# Shaping a nanobody against a GIY-YIG nuclease family protein

The target is a GIY-YIG nuclease family protein from Bacteroidales, possibly a single domain of it. The binding site is mostly helical, with a neighboring strand and loop residues at its edges. The binder is a 114-residue nanobody.

Target sequence: MKKNCWVYILRNESGEITIGFSVDMDEKFTEISMRKEKLYYLRPFEEPFDGLAHKHLLDSLSKDTINLLVRRNREQTEIYKEVFRKMQ

Starting nanobody: QVQLVESGGGLVQVGGSLRLSCVVSGSTSPIPLIGWYRQAPGKRREMVADILNDGLIRYAGSVKGRFTISRDNAKKTSYLQMNNVKPEDTGVYYCRLYQLEVYWGQGTQVTVSS

The two are predicted to dock like this:
């Protein structure tokens, strides 16, 4: 699968979460690192509309459901974080 | 269980019109993305139109200006209005839903005759 875009979840120092969408995750990863935000979730999509739909779905979910999805996706998220770290 | 049921397919004359419907059942959540794909004999299934829950729409270049996608969120239904149909529009039309996973309908046949 080609990884043309990404859905991500961040947490800042005050514990606030942000659900986002990016077509340039290299640039976004650098930005996240500079702001000292924690990246909890990364999921790639080949189709941008599927990624946008996924973001909209996550925006509608409860914190408990988000936490479950983050936990279930943790291994994949850590793999992708390491990929982006090596590209810097 | 999420289910998608297409209707409205059939035989249509070149230059004519046809309206397809897709009803989504088995989901209590809003539907983020619903759309239409088609497959002609011997060809790959291709995107025709997609509509997001915020109203953003995309079309395949081959149908832009002739087909219109819409959705009724209260009825959990998507419509594909096919106008000025051409022989190359012949194929099986599939409803496609994204909600954590991709779901497909069973398809409805559209045949454009000259």
């Amino acid at each position: 699968m080609k990884k043309n875009c990404w859905v991500y979840i961040l947490r800042n120092e005050s514990g606030e979460i942000t659900i986002g969408f990016s077509v340039d995750m290299d640039e976004k990863f650098t930005e996240i690192s500079m702001r000292k935000e924690k990246l909890y979730y990364l999921r790639p999509f080949e189709e941008p509309f599927d990624g946008l739909a996924h973001k909209h779905l996550l925006d509608s979910l409860s914190k408990d459901t988000i936490n479950l999805l983050v936990r279930r996706n943790r291994e994949q998220t850590e793999i992708y974080k390491e990929v982006f770290r090596k590209m810097q | 269980q999420v289910q998608l049921v297409e209707s409205g397919g059939g035989l249509v004359q070149v230059g004519g019109s046809l309206r397809l419907s897709c009803v989504v059942s088995g989901s209590t959540s809003p539907i983020p993305l619903i759309g239409w794909y088609r497959q002609a004999p011997g060809k790959r299934r291709e995107m025709v139109a997609d509509i997001l829950n915020d109203g953003l729409i995309r079309y395949a270049g081959s149908v832009k200006g002739r087909f219109t996608i819409s959705r009724d969120n209260a009825k959990k239904t998507s419509y594909l209005q096919m106008n000025n149909v051409k022989p190359e529009d012949t194929g099986v039309y599939y409803c496609r839903l994204y909600q954590l996973e991709v779901y497909w309908g069973q398809g409805t046949q559209v045949t454009v005759s000259s």

Numbering runs sequentially along each chain, with no antibody scheme. All structures and binding effects here, however plausible, are predictions and have not been measured.

At the start, the binder's CDR1 lays P32 and L33 against the target helix around A53. CDR2 gathers around target F49, with binder R58 forming a salt bridge to target E47. In CDR3, R96 pairs with target D50, Y98 hydrogen-bonds to target H54, and L100 rests on target L57. Each step makes several swaps in the binder and is compared with the incumbent, the best design so far.

## Step 1: L52F and L100F

L52F with L100F is computed to be unfavorable, so the starting design stays. Binder F52 touches the same target F49, L52 and A53 as the leucine did. F100 adds target H54 and L61, plus a backbone hydrogen bond to R43. However, binder D50 and L56 lose target F49, and binder D54 loses target H56. The larger ring at 52 may be pushing its CDR2 neighbors away.

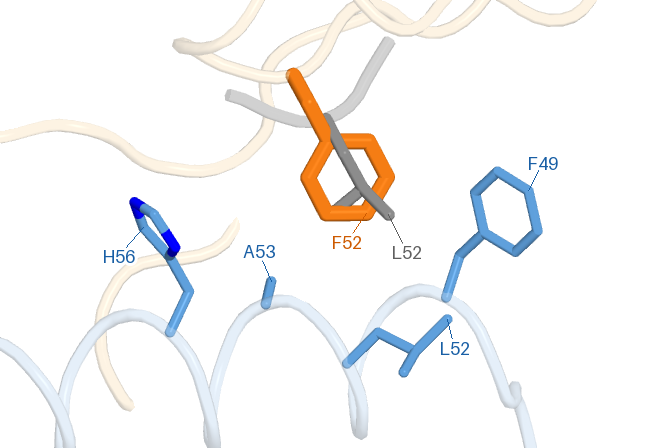
L52F beside target F49, L52, A53 and H56, with the old side chain gray, the new one orange and target residues blue. The close-ups each come from a single predicted structure, whose polar contacts are dashed; the description keeps to bonds found in a majority of the models.

## Step 2: P32W, L52M and Y98T

Together, P32W, L52M and Y98T are predicted to be severely damaging. No reliable pose emerges, so only the old contacts can guide us. Compact P32 sits on target A53 and L57, where tryptophan may not fit, and threonine lacks the reach of Y98 toward target F45 and H54.

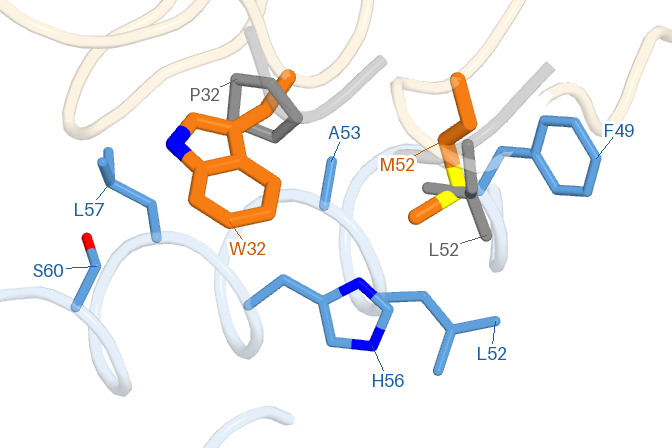
L52M and P32W with target F49, L52, A53, H56, L57 and S60.

## Step 3: D50P and L100Y

The D50P and L100Y variant is far inferior by the score, and its placement is uncertain. In the incumbent, binder D50 lies against target F49 and L100 against target L57. Proline removes a backbone NH and could distort the strand leading into CDR2, though the tyrosine's share is unknown.

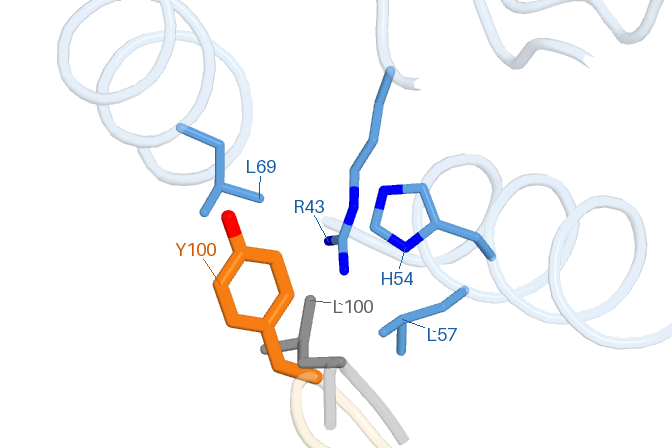
L100Y laid onto the earlier design's pose, with target R43, H54, L57 and L69.

## Step 4: L33F, I57L and R58Q

Combining L33F, I57L and R58Q is predicted to destabilize the complex greatly. The model cannot settle on a pose. Binder L33 normally nestles among target F49, D50 and A53, where a ring may be too large. Glutamine also lacks the charge that pairs R58 with target E47, while binder I57 only grazes F49.

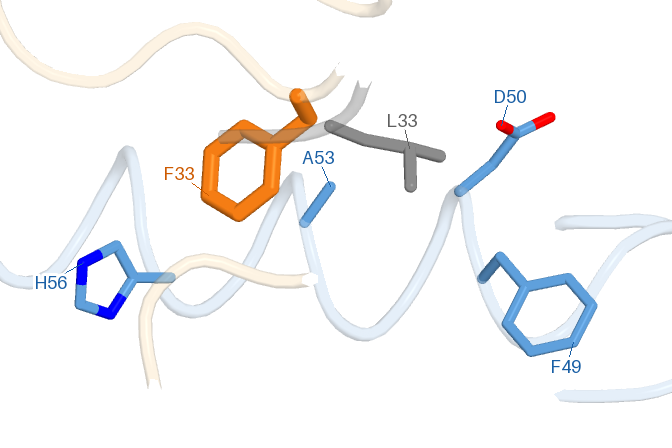
L33F with target F49, D50, A53 and H56.

## Step 5: D54H and Y98N

D54H and Y98N are computed to be highly unfavorable, and no dependable pose results. The first swap alters the binder residue resting on target H56. The second replaces the broad ring covering target F45, A53 and H54 with a short polar amide, which probably leaves that surface poorly filled.

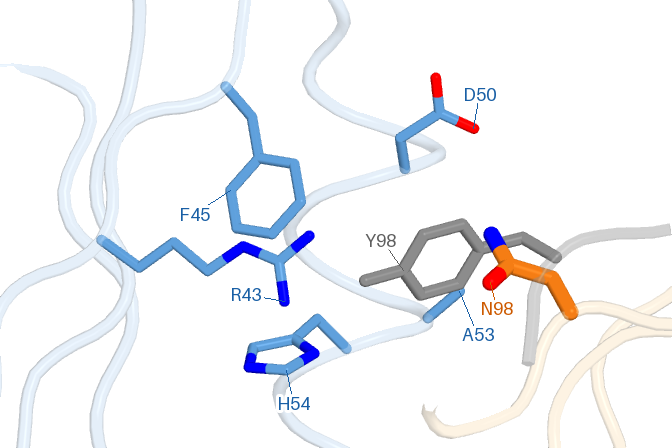
Y98N with target R43, F45, D50, A53 and H54.

## Step 6: L52M, R96Y and Y98K

With L52M, R96Y and Y98K, the design is much inferior by the score and has no clear docking position. Tyrosine cannot reproduce the salt bridge from R96 to target D50, and lysine brings a charge to the partly nonpolar patch under Y98. Methionine at binder 52 is milder chemistry, but its effect cannot be separated.

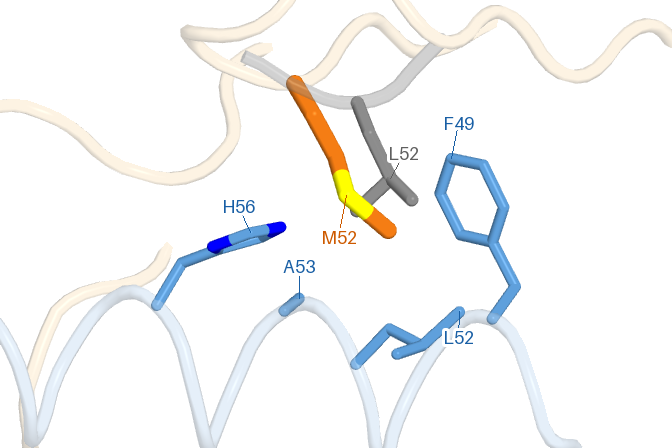
L52M with target F49, L52, A53 and H56.

## Step 7: P32I, L33P and L100P

The set P32I, L33P and L100P is predicted to be very damaging. The original binder residues cover the target helix from F49 to L57, and the variant finds no convincing pose. Moving a proline within CDR1 and adding another to CDR3 could reshape both loops.

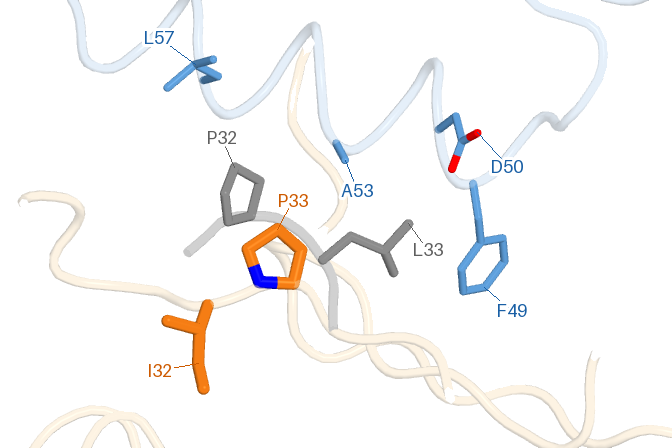
L33P and P32I laid onto the earlier design's pose, with target F49, D50, A53 and L57.

## Step 8: P30I and L100F

P30I with L100F is predicted to stabilize the complex, and this design becomes the incumbent. Binder P30 had no lasting contact, whereas isoleucine reaches target L57. F100 keeps L57 and adds target H54, and binder Y98 now touches L57 too. Enclosing this leucine in nonpolar side chains plausibly shields it from water. L100F also appeared in step 1, which suggests that L52F was the liability there.

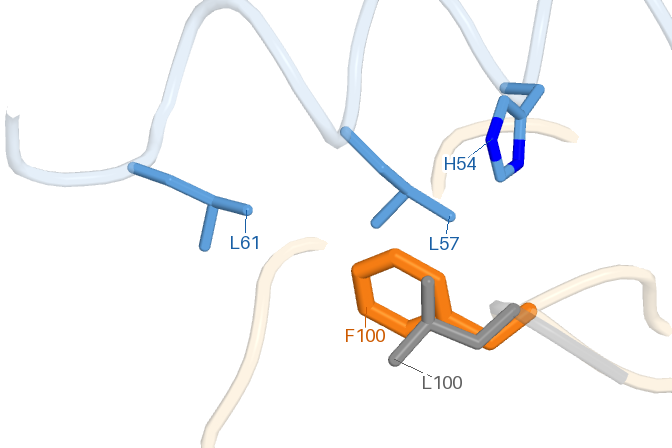
L100F with target H54, L57 and L61.

## Step 9: R58K and Y98F

The pair R58K and Y98F is inferior by the score and is dropped. Binder K58 stays on target F49 but loses the salt bridge to E47. F98, lacking a hydroxyl, loses the hydrogen bond to target H54, along with the L57 contact. Binder F100 trades target H54 for L61. Giving up these polar links with little in return may explain the decline.

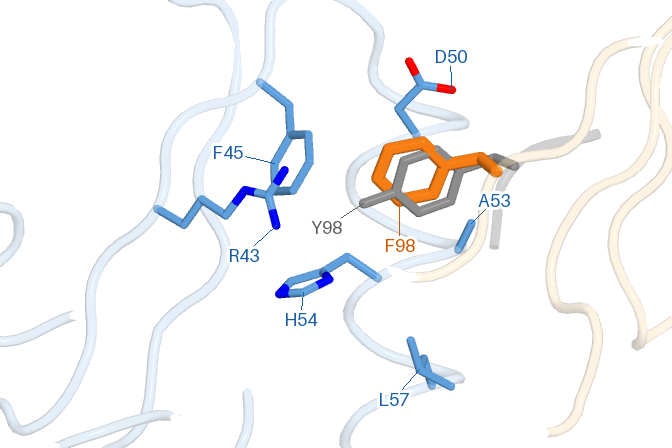
Y98F with target R43, F45, D50, A53, H54 and L57.

## Step 10: I30V, D54N and R96I

I30V, D54N and R96I are together predicted to destabilize the complex severely, leaving no trustworthy pose. Valine shortens the side chain reaching target L57, and asparagine removes a charge beside target H56. Isoleucine abolishes the R96 salt bridge to target D50, a suspect shared with step 6.

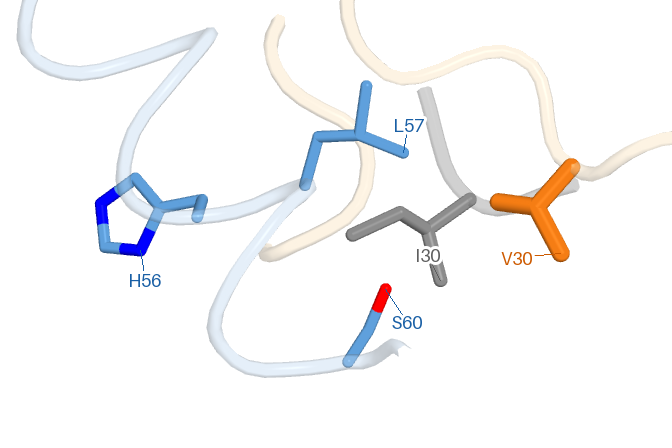
I30V with target H56, L57 and S60.

## Step 11: L33I and F100M

L33I and F100M are computed to be strongly unfavorable, and the pose is unresolved. Both keep nonpolar character, so shape may be the issue. Isoleucine branches closer to the backbone than L33, which fits against target F49, D50 and A53. Methionine replaces the flat ring on target H54 and L57 with a flexible chain.

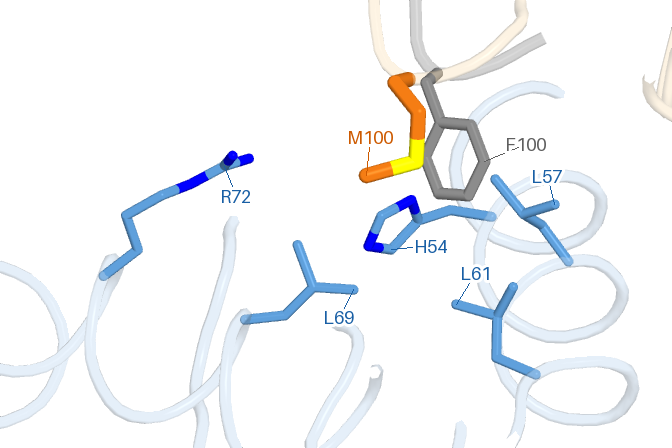
F100M with target H54, L57, L61, L69 and R72.

## Step 12: N53L, R58K and Q99Y

The combination of N53L, R58K and Q99Y is predicted to be advantageous, and all three swaps pass into the new incumbent. Binder L53 exchanges a hydrogen bond to target H56 for packing against it. Y99 lies on target L57, which glutamine only brushed. Binder I30 also gains target H56, and F100 gains target L61. K58 again loses the E47 salt bridge, so the broader nonpolar coverage seems to outweigh any cost of that loss.

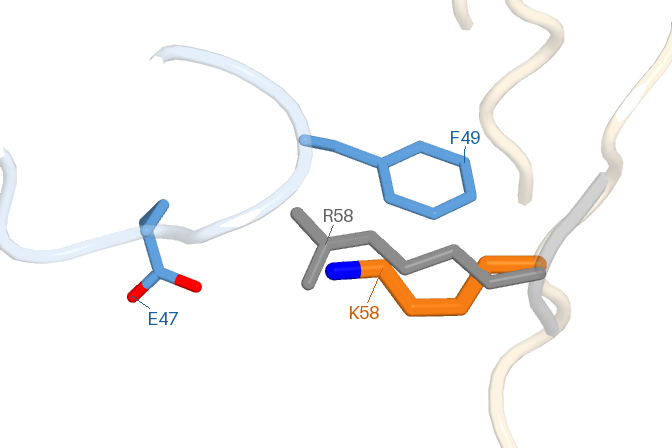
R58K with target E47 and F49.

## Step 13: P32K, L56W and Y98W

P32K, L56W and Y98W make the design far inferior by the score. The nanobody docks differently: K32 forms a salt bridge with target E75, W56 lies near target W6, Y80 and F84, and W98 meets target E78, I79 and E82. A new charge and two bulky rings probably fit poorly at the original site, and the new contacts do not compensate.

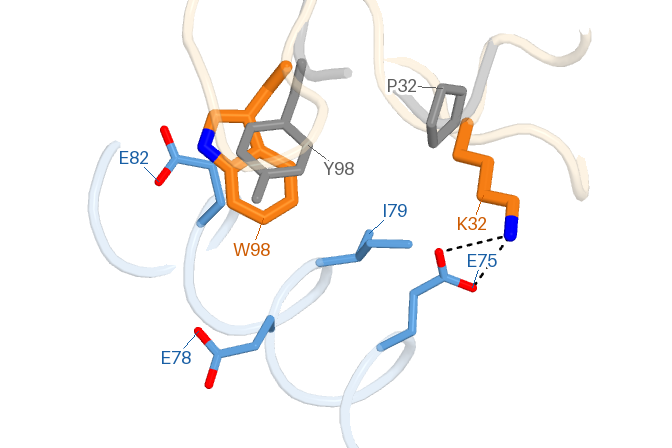
Y98W and P32K with target E75, E78, I79 and E82, the old binder laid onto the new pose.

## Step 14: D50Y and Y99M

Making D50Y and Y99M is predicted to be highly damaging. Binder Y50 still touches target F49, and M99 still touches target L57. The losses lie elsewhere: binder I30 and L53 leave target H56, and F100 leaves target L61. A large ring at 50 might tilt the nanobody, although the smaller side chain at 99 could also loosen it.

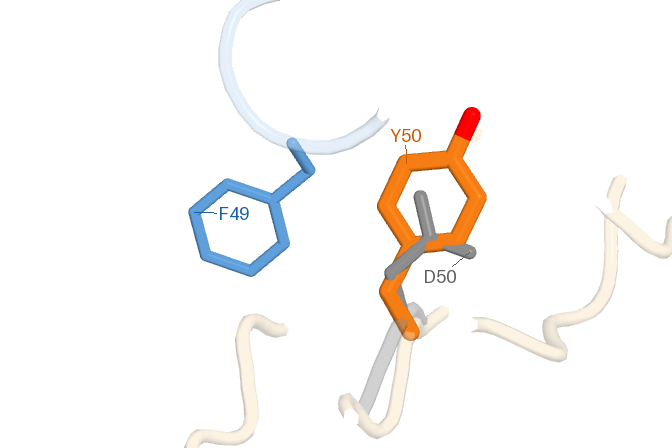
D50Y with target F49.

## Step 15: L53G and F100W

L53G with F100W is predicted to be tolerated, with no clear gain, so the incumbent stands. Glycine gives up the contact with target H56. Tryptophan keeps target L57 and L61 and spreads onto H54, L58 and L69. Position 100 appears to have room for a larger ring, whose extra packing may offset the loss at 53.

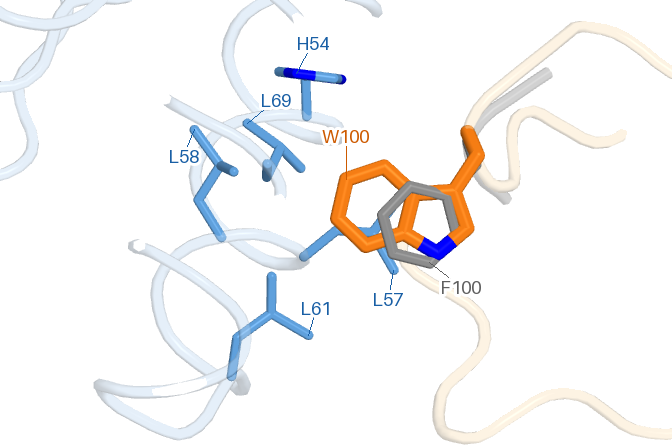
F100W with target H54, L57, L58, L61 and L69.

## Step 16: I30L, L53V and Y98L

I30L, L53V and Y98L are computed to be roughly neutral and are not kept. Binder L30 holds target L57 but loses H56, which V53 still touches. L98 retains only target D50. Meanwhile, binder D54 hydrogen-bonds to target H56, K58 pairs with target E47, and F100 reaches target L69. Tyrosine at 98 is thus replaceable here, perhaps because these gains compensate.

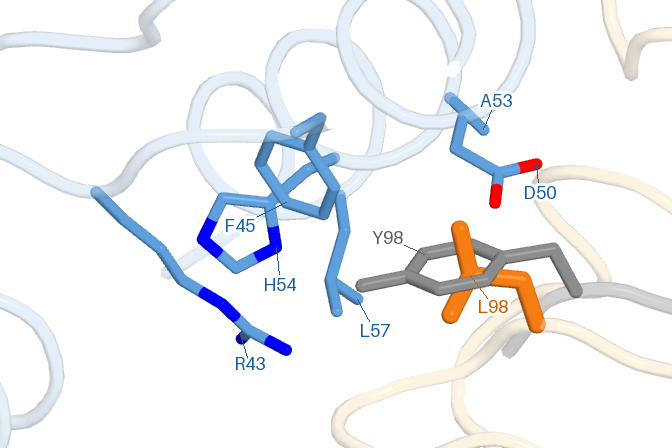
Y98L with target R43, F45, D50, A53, H54 and L57.

## Step 17: S29T and I57L

By the score, S29T with I57L is about level with the incumbent, which stays. Binder 29 loses a faint touch on target S60, and binder 57 skims target F49 as before. Both are peripheral, which suggests that I57L was not the main problem in step 4.

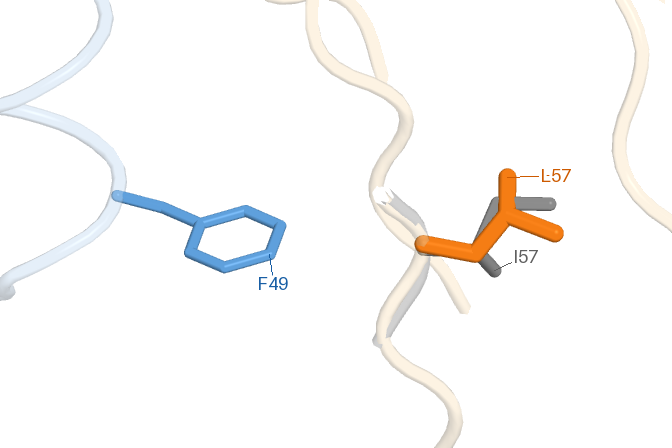
I57L with target F49.

## Step 18: I30V, L33F and L56P

The swaps I30V, L33F and L56P are predicted to destabilize the complex markedly. The pose shifts, and binder V30 and P56 make no lasting contact. F33 leaves target F49 and D50 for H56 and L57, while binder P32 loses target A53 and L57. The ring may be displacing CDR1 along the helix. A new salt bridge from binder E101 to target R43 does not make up the loss.

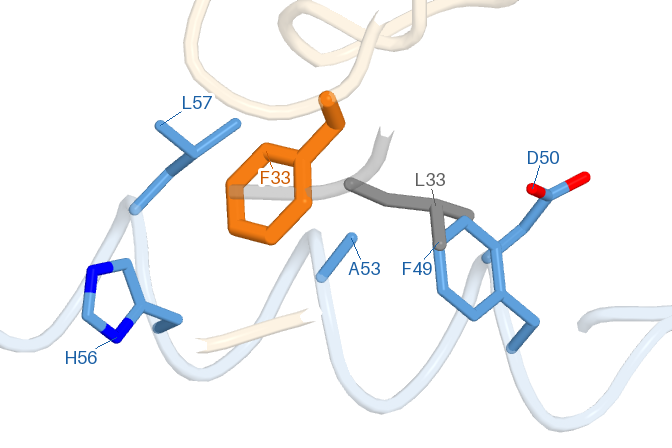
L33F with target F49, D50, A53, H56 and L57.

## Step 19: I30P, L53N and Y99Q

I30P, L53N and Y99Q, all returns to starting residues, are computed to be very unfavorable. Binder P30 loses its hold on target H56 and L57, N53 only grazes H56, and Q99 scarcely reaches L57. This supports the value of the three larger side chains as a group, without ranking them.

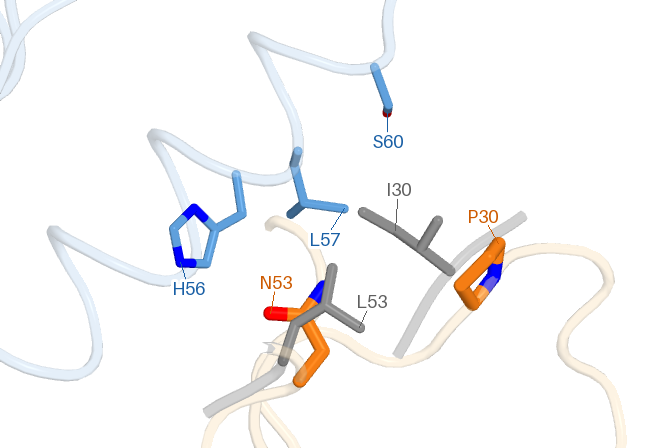
I30P and L53N with target H56, L57 and S60.

## The final design

The best design is the incumbent from step 12, carrying P30I, N53L, R58K, Q99Y and L100F. It is predicted to bind far better than the start, with moderate confidence in the modelled interface.

Final nanobody: QVQLVESGGGLVQVGGSLRLSCVVSGSTSIIPLIGWYRQAPGKRREMVADILLDGLIKYAGSVKGRFTISRDNAKKTSYLQMNNVKPEDTGVYYCRLYYFEVYWGQGTQVTVSS

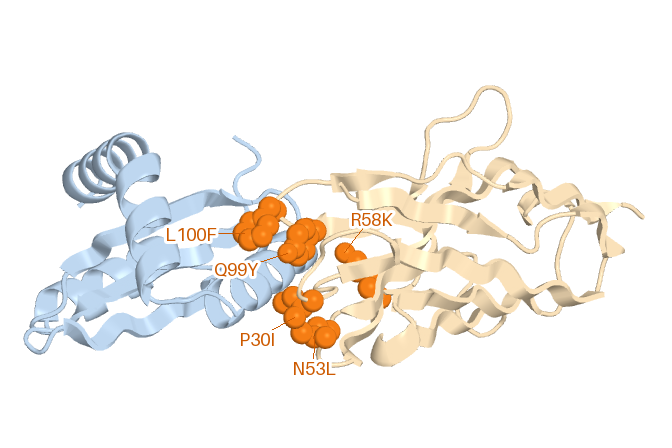
The whole final complex, with the target pale blue, the binder pale orange and side chains that differ from the start as orange spheres.

## What this target wants

The predictions favor nonpolar coverage of target H56, L57 and L61. The binder supplies it with an aliphatic side chain at 30, leucine at 53, tyrosine at 99 and an aromatic ring at 100, where tryptophan also appears to fit.

Around target F49 and A53, they favor keeping the close fit of binder P32, L33, D50, L52 and L56. Binder R96 is worth keeping opposite target D50, while the salt bridge to target E47 appears dispensable. Tyrosine is the best-supported choice at binder 98, although leucine is tolerated in one combination.

The predictions argue against added bulk at binder 32, 33, 50, 52 and 56, new prolines at contact positions, and small polar or charged residues at 98. Since every step combines swaps, these preferences are inferences from groups of changes.